# Fitting a minibinder to peptide deformylase

This site on Bacillota peptide deformylase poses a mixed chemical problem. It offers a strand edge with backbone groups available for hydrogen bonding, a recess partly lined with hydrophobic side chains, and nearby charges of both signs. An 83-residue minibinder has to fit among them without burying polar groups that lack partners.

Target sequence: MAIRNLRIEGDPILRKTSRVVEELNENIINLIEDMKETMYLNEGVGLAAPQVGVLKRVVVVDVGDVDEDDEQLGKGEDIPDGAIVLINPEIIKQDGEQVGLEGCLSVPQRSGEVKRPSHIIVKAKNENFEDVEFEARNFFARAICHEIDHLNGILYIDKLENTQE

Starting binder: GDEEDEEEIEAFMELVNEFLEEDEKDIKAVEAKVFEGDDGVVIVLSVDSSDGIQSFEKFAPSEEEAKRVISEIFKKLFGLRFI

Predicted structure:
Amino acid sequence: MAIRNLRIEGDPILRKTSRVVEELNENIINLIEDMKETMYLNEGVGLAAPQVGVLKRVVVVDVGDVDEDDEQLGKGEDIPDGAIVLINPEIIKQDGEQVGLEGCLSVPQRSGEVKRPSHIIVKAKNENFEDVEFEARNFFARAICHEIDHLNGILYIDKLENTQE
Amino acid sequence: GDEEDEEEIEAFMELVNEFLEEDEKDIKAVEAKVFEGDDGVVIVLSVDSSDGIQSFEKFAPSEEEAKRVISEIFKKLFGLRFI
């Protein structure tokens, strides 16, 4: 495992579309391990591969463990504890809306309100390259939407609820 | 930083928090800028809320210290999680 350098706003790689992962190989396994380490070292709760300079459709998310008293977390009991790895993630259904502050490791020292769906259904490959499909709500939904945007070269600052730039 | 830096950070956050909580303001955006000063840097924290933009300043002895202060403020005062 190794810490990778975060790419910061202004770096053209953050505006490129990431490529589909066709197979789970040693490079992808090492990328995933490095992304988890990099995310945790920087105290983030999500990271997408382009943020570490790799144009592959891989994201990691760890919004915290399931808590019955935290409805705003939006993570169901069927979702494993710890970091969730999503390869080739796709939102196949979305509804509802929420507005909340977002921040990004690639856009340091800033935050702003972004509108997101409040409920999504996600289809992806997991860390073992097995098909998964699950629901996410509230903050968990926000985090996943944010990471998928990175795979398409989109930063949250493109979606500010009230553009003040 | 040492224990003195932590106390100064907490005092600054209490000042900002007291001002913002006075009217239950909706926070729309937060931005921190760092400017060179004589013996360090000055953090300018800009908070865009329902009452408009408010600015707060804090000295830090270095850019590295300023980054840590800014991160702590975003996390603890605004509940910001980096996604």

Every structure and outcome here reflects how a prediction model sees the interface, and none is a laboratory measurement. Each round applies swaps to the parent, the best binder so far, and compares the two.

## Round 1: Ala32Glu, Phe82Tyr

Ala32Glu with Phe82Tyr is predicted to be severely damaging. In the parent, Ala32 on the first strand pairs backbones with target Gln109. Phe82, in the C-terminal tail, does so with target Val45 while resting against Gly103, Cys104 and Leu105. The variant has no reliable placement, so neither the new charge nor the hydroxyl can be singled out.

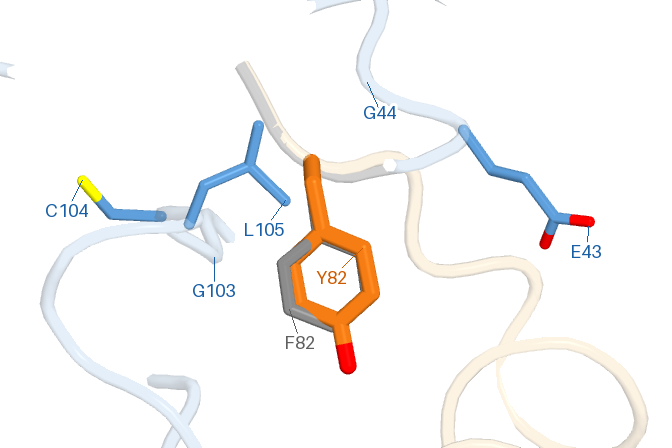
Phe82Tyr near target Gly103, Cys104 and Leu105, with the old side chain gray, the new one orange and target residues blue. Each close-up shows one of several predicted models, with close polar atoms joined by dashes; some don't hold up in repeat predictions, and the text doesn't count them.

## Round 2: Glu31Pro, Lys75Asn, Phe82Tyr

With Glu31Pro, Lys75Asn and Phe82Tyr, the binder is far less likely to bind, by the model. Glu31 originally lies against target Arg110, and Lys75, on the second helix, grazes target Glu43. No dependable pose emerges. Proline could distort the strand, though Tyr82 is also shared with round 1.

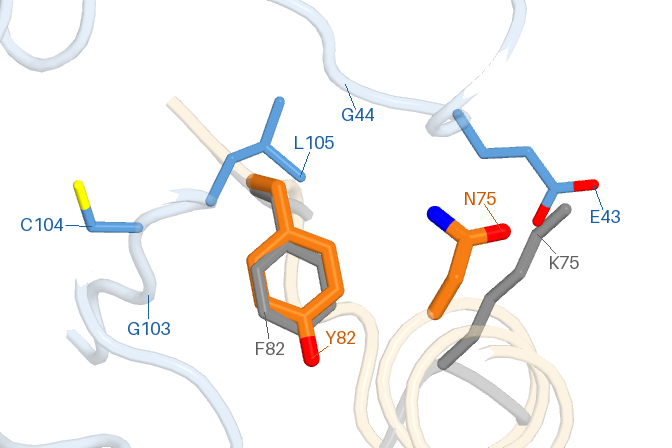
Phe82Tyr and Lys75Asn near target Glu43, Gly44 and Cys104.

## Round 3: Lys75Gln, Arg81Gly

Lys75Gln plus Arg81Gly is predicted to be very damaging. The parent's Arg81, in the tail, leans on target Val45 and Phe139 and hydrogen-bonds to the Val63 backbone. Glycine has no side chain for either job, and both swaps remove positive charge, but the variant's uncertain placement leaves the cause open.

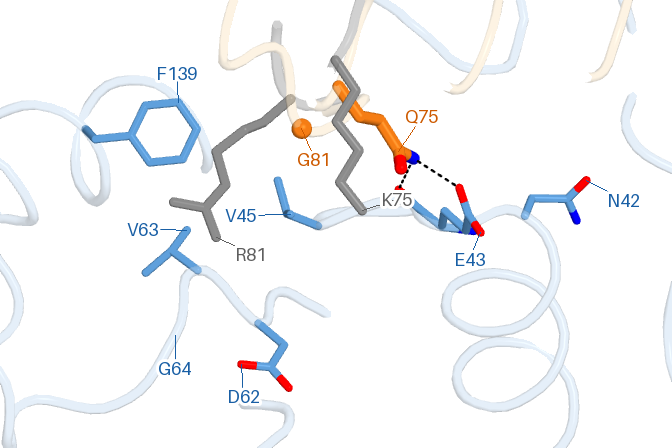
Arg81Gly and Lys75Gln with target Glu43, Val45, Val63 and Phe139.

## Round 4: Ala32His, Ile83His

Ala32His and Ile83His make binding much less likely, by the model. Ile83, the binder's last residue, normally fills a pocket formed by target Val45, Glu102, Phe139, Arg142, Ala143 and His146. A polar ring may suit it poorly, although without a trustworthy pose His32 is also suspect.

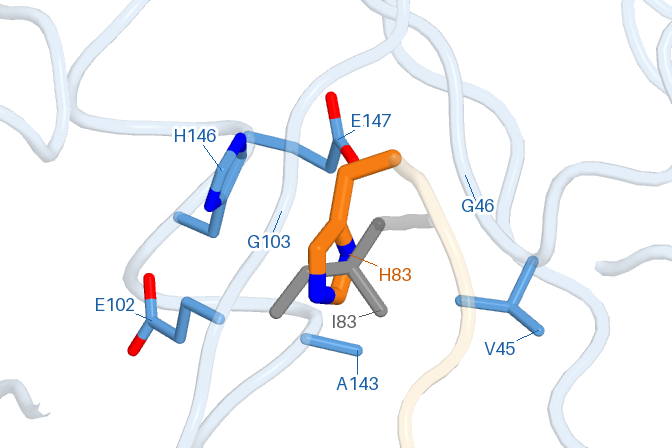
Ile83His among target Val45, Ala143 and His146.

## Round 5: Ile70His, Arg81Ile, Phe82Ile

The combination of Ile70His, Arg81Ile and Phe82Ile is predicted to be highly damaging. The parent's Ile70, on the second helix, contacts target Gln109. Ile81 cannot make arginine's side-chain hydrogen bond, and adjacent β-branched residues may constrain the tail. Both ideas are conjecture, since the model cannot place this variant confidently.

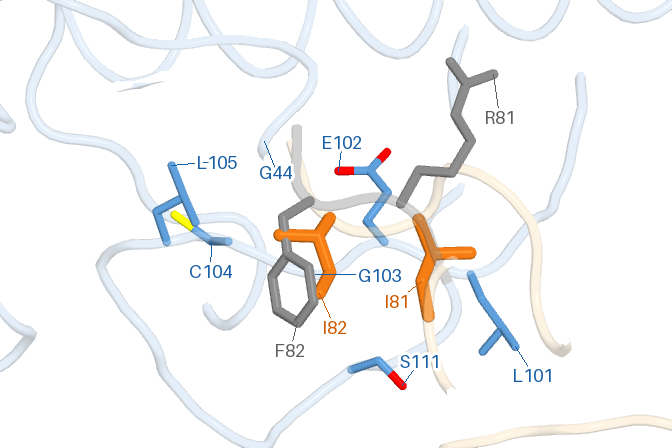
Arg81Ile and Phe82Ile beside target Gly103, Cys104 and Leu105.

## Round 6: Glu31Ile, Phe74Tyr, Ile83Glu

Glu31Ile, Phe74Tyr and Ile83Glu leave a binder far less likely to bind, by the model, with no convincing pose. The parent's Phe74, on the second helix, rests on target Gln109 and Arg110, and tyrosine adds a hydroxyl to that ring. Glu83 would put a charge into the largely hydrophobic pocket, a plausible but unisolated cost.

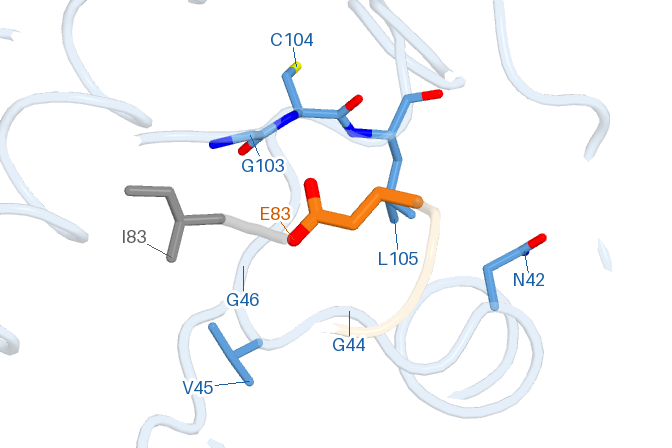
Ile83Glu overlaid on the parent's pose, near target Val45, Gly46 and Gly103.

## Round 7: Ile27Ala, Phe82Asp, Ile83Val

Together, Ile27Ala, Phe82Asp and Ile83Val are predicted to be tolerated, scarcely differing from the parent, which stays. Loop residue 27 loses most of its contact with target Leu101. Asp82 keeps phenylalanine's contacts and adds a hydrogen bond to the target's Cys104 backbone. Val83 gives up target Glu102 and Arg142, but its backbone now bonds to His146. Gains may offset losses, and in this combination position 82 needs no ring.

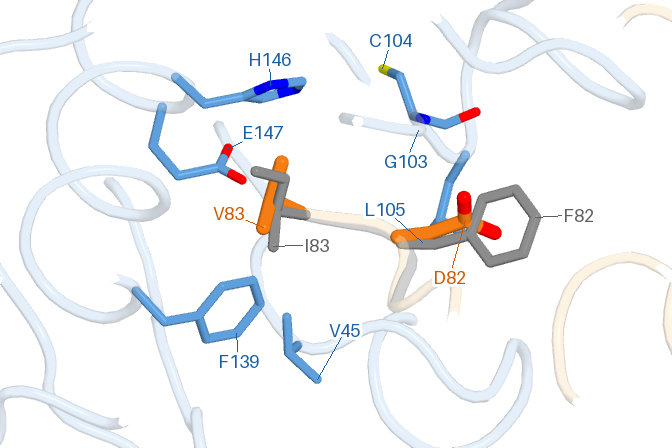
Ile83Val and Phe82Asp with target Val45, Cys104, Phe139 and His146.

## Round 8: Glu31Trp, Phe74Trp

Glu31Trp with Phe74Trp is predicted to be damaging, though less drastically than the earlier setbacks. Both original residues touch target Arg110, so a pair of indoles might crowd it. The pose is too uncertain to confirm this.

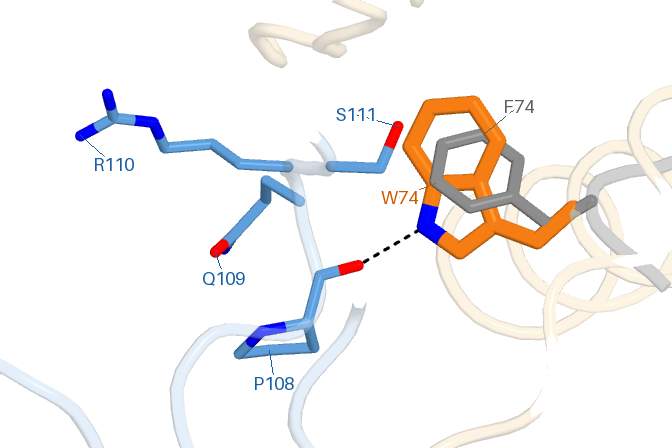
Phe74Trp beside target Gln109, Arg110 and Ser111.

## Round 9: Lys28Glu, Lys67Arg, Arg81Phe

After Lys28Glu, Lys67Arg and Arg81Phe, binding is much less likely, by the model, and no firm pose remains. Lys28, on the first strand, pairs backbones with target Glu113, while helical Lys67 has no consistent target contact. Glu28 could repel Glu113, and Phe81 cannot supply arginine's bond to target Val63.

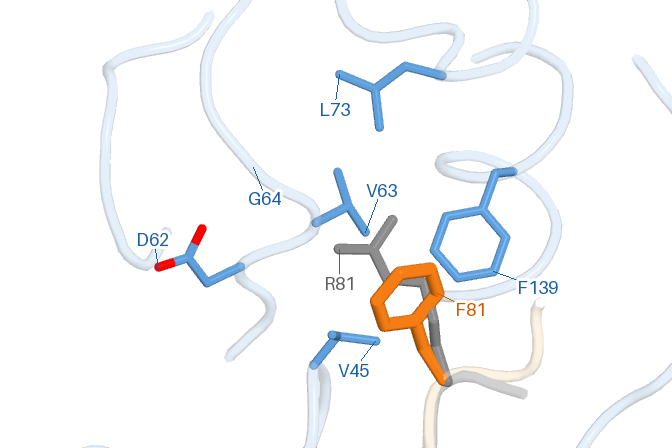
Arg81Phe near target Val45, Val63 and Phe139.

## Round 10: Val30Ile

Val30Ile is predicted to be advantageous and gives the new parent. This first-strand position stays backbone-paired with target Ser111, and trades an additional hydrogen bond to that residue for packing against it. Isoleucine keeps valine's strand-friendly branching, and its extra carbon probably improves the fit.

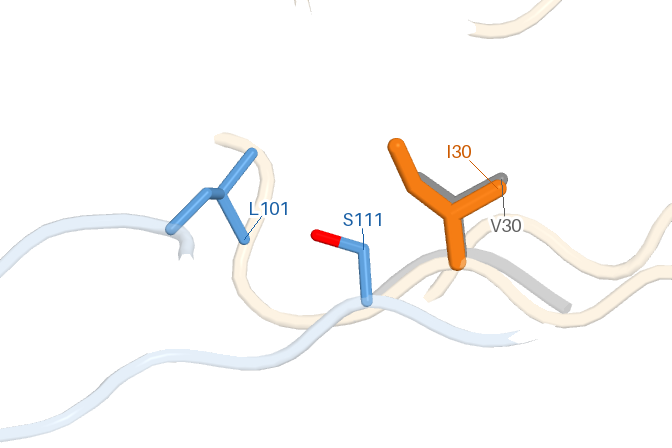
Val30Ile with target Leu101 and Ser111.

## Round 11: Ile27Leu, Leu80Tyr, Phe82Gly

Ile27Leu, Leu80Tyr and Phe82Gly are predicted to be strongly damaging as a set. The parent's Leu80, in the tail, sits against target Gly103 and Ser111, where tyrosine may be too large. Gly82 could loosen the tail, and Leu27 reshapes the side chain that meets target Leu101. With no credible pose, these effects cannot be separated.

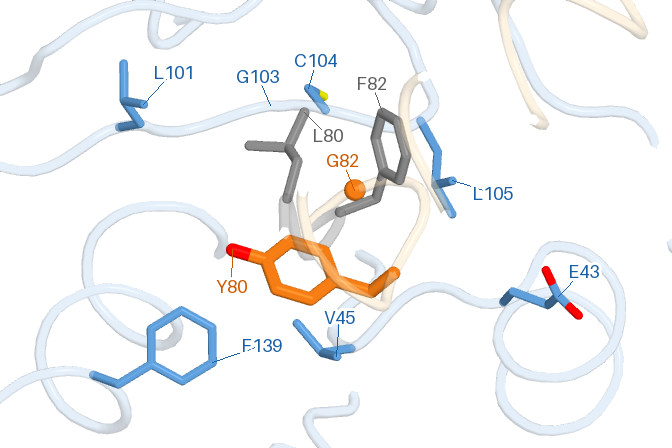
Phe82Gly and Leu80Tyr near target Leu101, Gly103 and Leu105.

## Round 12: Ala60Val, Lys75Arg, Ile83Leu

Carrying Ala60Val, Lys75Arg and Ile83Leu, the binder is more likely to bind, by the model, and becomes the parent. Lys75 already forms a salt bridge with target Glu43 at this stage. Arginine keeps it, and its broader guanidinium also hydrogen-bonds to the target's Asn42 and Glu43 backbones. Leu83 stays in the pocket, losing target Val45 but bonding through its backbone to His146. Position 60, on the third strand, has no lasting target contact before or after. Any of these swaps may contribute.

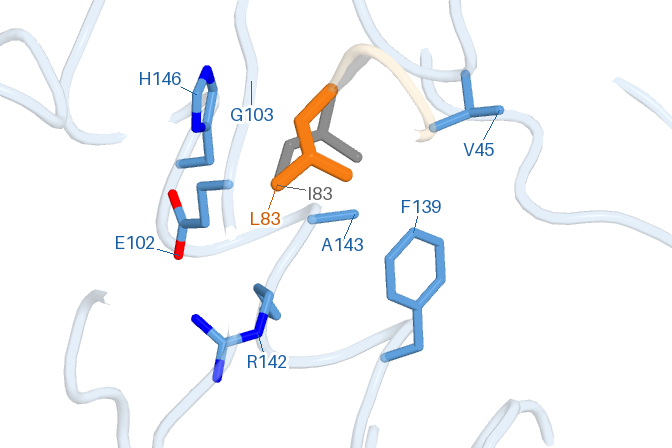
Ile83Leu with target Phe139, Arg142, Ala143 and His146.

## Round 13: Glu31Gln, Arg75Ala

Glu31Gln plus Arg75Ala is predicted to be heavily damaging. Gln31 still lies against target Arg110, though without glutamate's complementary charge. Ala75 loses the salt bridge and hydrogen bonds at target Asn42 and Glu43, and binder Ala32 sheds a hydrogen bond to target Gln109. Removing arginine seems the likelier cause, but is not tested alone.

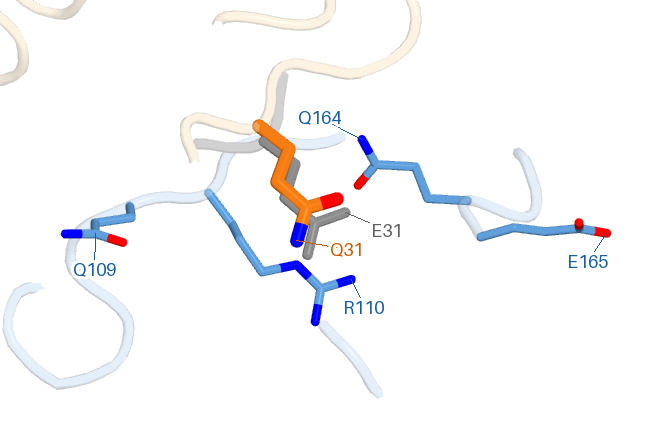
Glu31Gln beside target Gln109 and Arg110.

## Round 14: Glu31Met, Ile70Leu, Leu80Glu

The variant with Glu31Met, Ile70Leu and Leu80Glu is far less likely to bind, by the model, and lacks a settled pose. Leu80 in this parent touches target Leu101, Glu102, Gly103 and Ser111, an awkward setting for another acid. Lost charge beside target Arg110, or altered shape beside Gln109, could also matter.

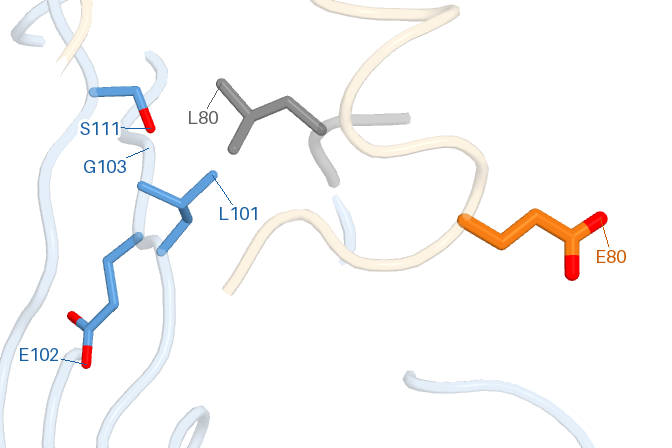
Leu80Glu overlaid on the parent's pose, with target Leu101, Glu102, Gly103 and Ser111.

## Round 15: Ile27Ala, Lys28Arg, Ile70Val

Ile27Ala, Lys28Arg and Ile70Val together are predicted to be very damaging. Ala27 only brushes target Leu101, and the shorter Val70 no longer holds target Gln109, to which binder Ala32 also loses a hydrogen bond. Arg28 stays backbone-paired, but leans on target Glu113 instead of Asn162. Since Ala27 is tolerated within round 7, weakened support around Gln109 is an attractive, unproven explanation.

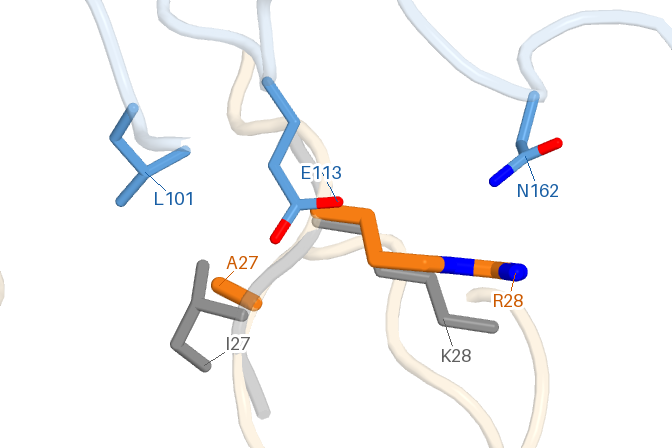
Lys28Arg and Ile27Ala with target Leu101, Glu113 and Asn162.

## Round 16: Asp26Arg, Leu80Val

Asp26Arg with Leu80Val is predicted to be advantageous, and both carry forward. In the loop before the first strand, Asp26 has no regular partner, whereas Arg26 forms a salt bridge with target Glu113. The smaller Val80 retains only target Ser111, which binder Phe74 now touches too. The new charge pair may outweigh the lost packing, or valine may simply fit better.

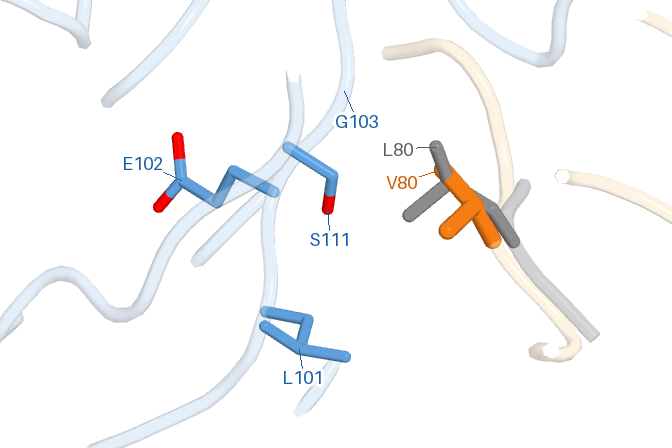
Leu80Val with target Leu101, Glu102, Gly103 and Ser111.

## Round 17: Lys28Ala

Lys28Ala is predicted to be tolerated, with essentially no change, and the parent keeps lysine. Backbone pairing with target Glu113 survives, suggesting that the main chain does this position's work.

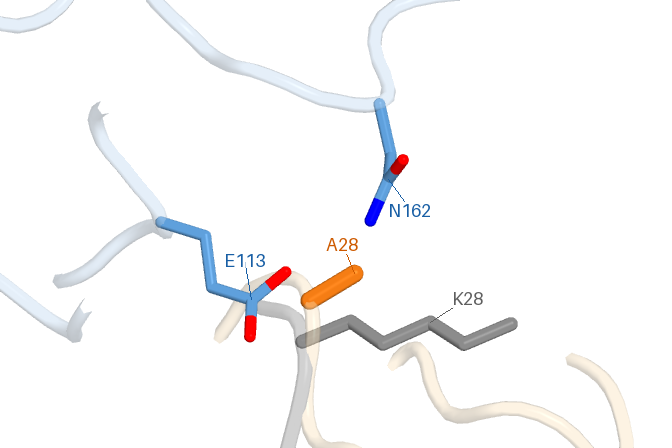
Lys28Ala near target Glu113 and Asn162.

## Round 18: Ala29Glu, Ala32Gly, Phe74Leu

Ala29Glu, Ala32Gly and Phe74Leu make the binder more likely to bind, by the model, and all are kept. Ala29, on the first strand, only skims the target, while Glu29 forms a salt bridge with target Arg110 and contacts Gly112. Gly32 preserves backbone pairing with target Gln109 but drops the additional hydrogen bond. Leu74 keeps target Gln109 and Arg110 and releases Ser111. Elsewhere, binder Ile30 shifts its packing from target Ser111 to Leu101, and binder Arg81 gains backbone pairing with target Gly103. The salt bridge plausibly helps, though its share is unknown.

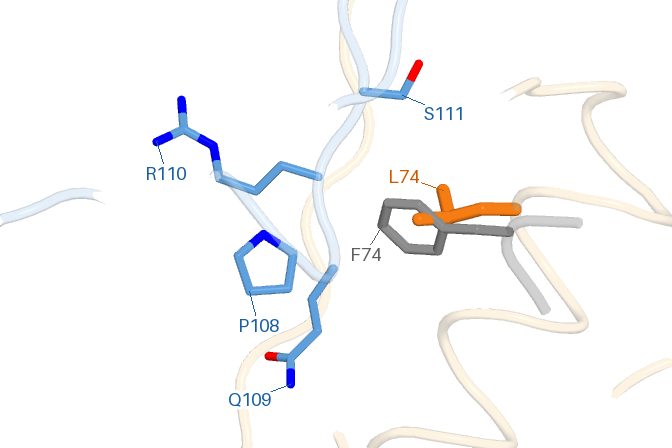
Phe74Leu beside target Gln109, Arg110 and Ser111.

## The resulting binder

The round 18 design is the best overall and is far more likely to bind than the start, by the model, with a confidently predicted interface. It carries Asp26Arg, Ala29Glu, Val30Ile, Ala32Gly, Ala60Val, Phe74Leu, Lys75Arg, Leu80Val and Ile83Leu.

Final binder: GDEEDEEEIEAFMELVNEFLEEDEKRIKEIEGKVFEGDDGVVIVLSVDSSDGIQSFEKFVPSEEEAKRVISEILRKLFGVRFL

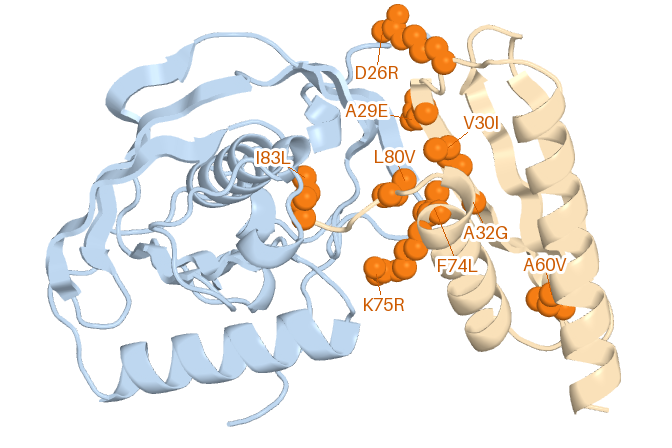
The final complex, with the target pale blue, the binder pale orange and side chains that differ from the start as orange spheres.

## What this target wants

The predictions favor a strand whose backbone at binder positions 28, 30 and 32 pairs with target Glu113, Ser111 and Gln109. Isoleucine at 30 is the only gain traced to a single swap, while lysine at 28 appears dispensable. They also favor complementary charges: binder Arg26 for target Glu113, Glu29 for target Arg110, and Arg75 for target Glu43. On the binder's helix, Ile70 and Leu74 supply aliphatic packing near target Gln109.

In the tail, the favored pattern is valine at 80, arginine at 81, and an aliphatic residue at 83 reaching target Phe139, Ala143 and His146. Position 82 pairs backbones with target Val45 and holds phenylalanine, or aspartate in one combination.

The predictions argue against polar residues at 83, tyrosine or glycine at 82, tyrosine or glutamate at 80, larger rings at 74, losing the positive charge at 75, and replacing Glu31, Ile70 or Arg81. These cautions all come from combined swaps, so each remains tentative.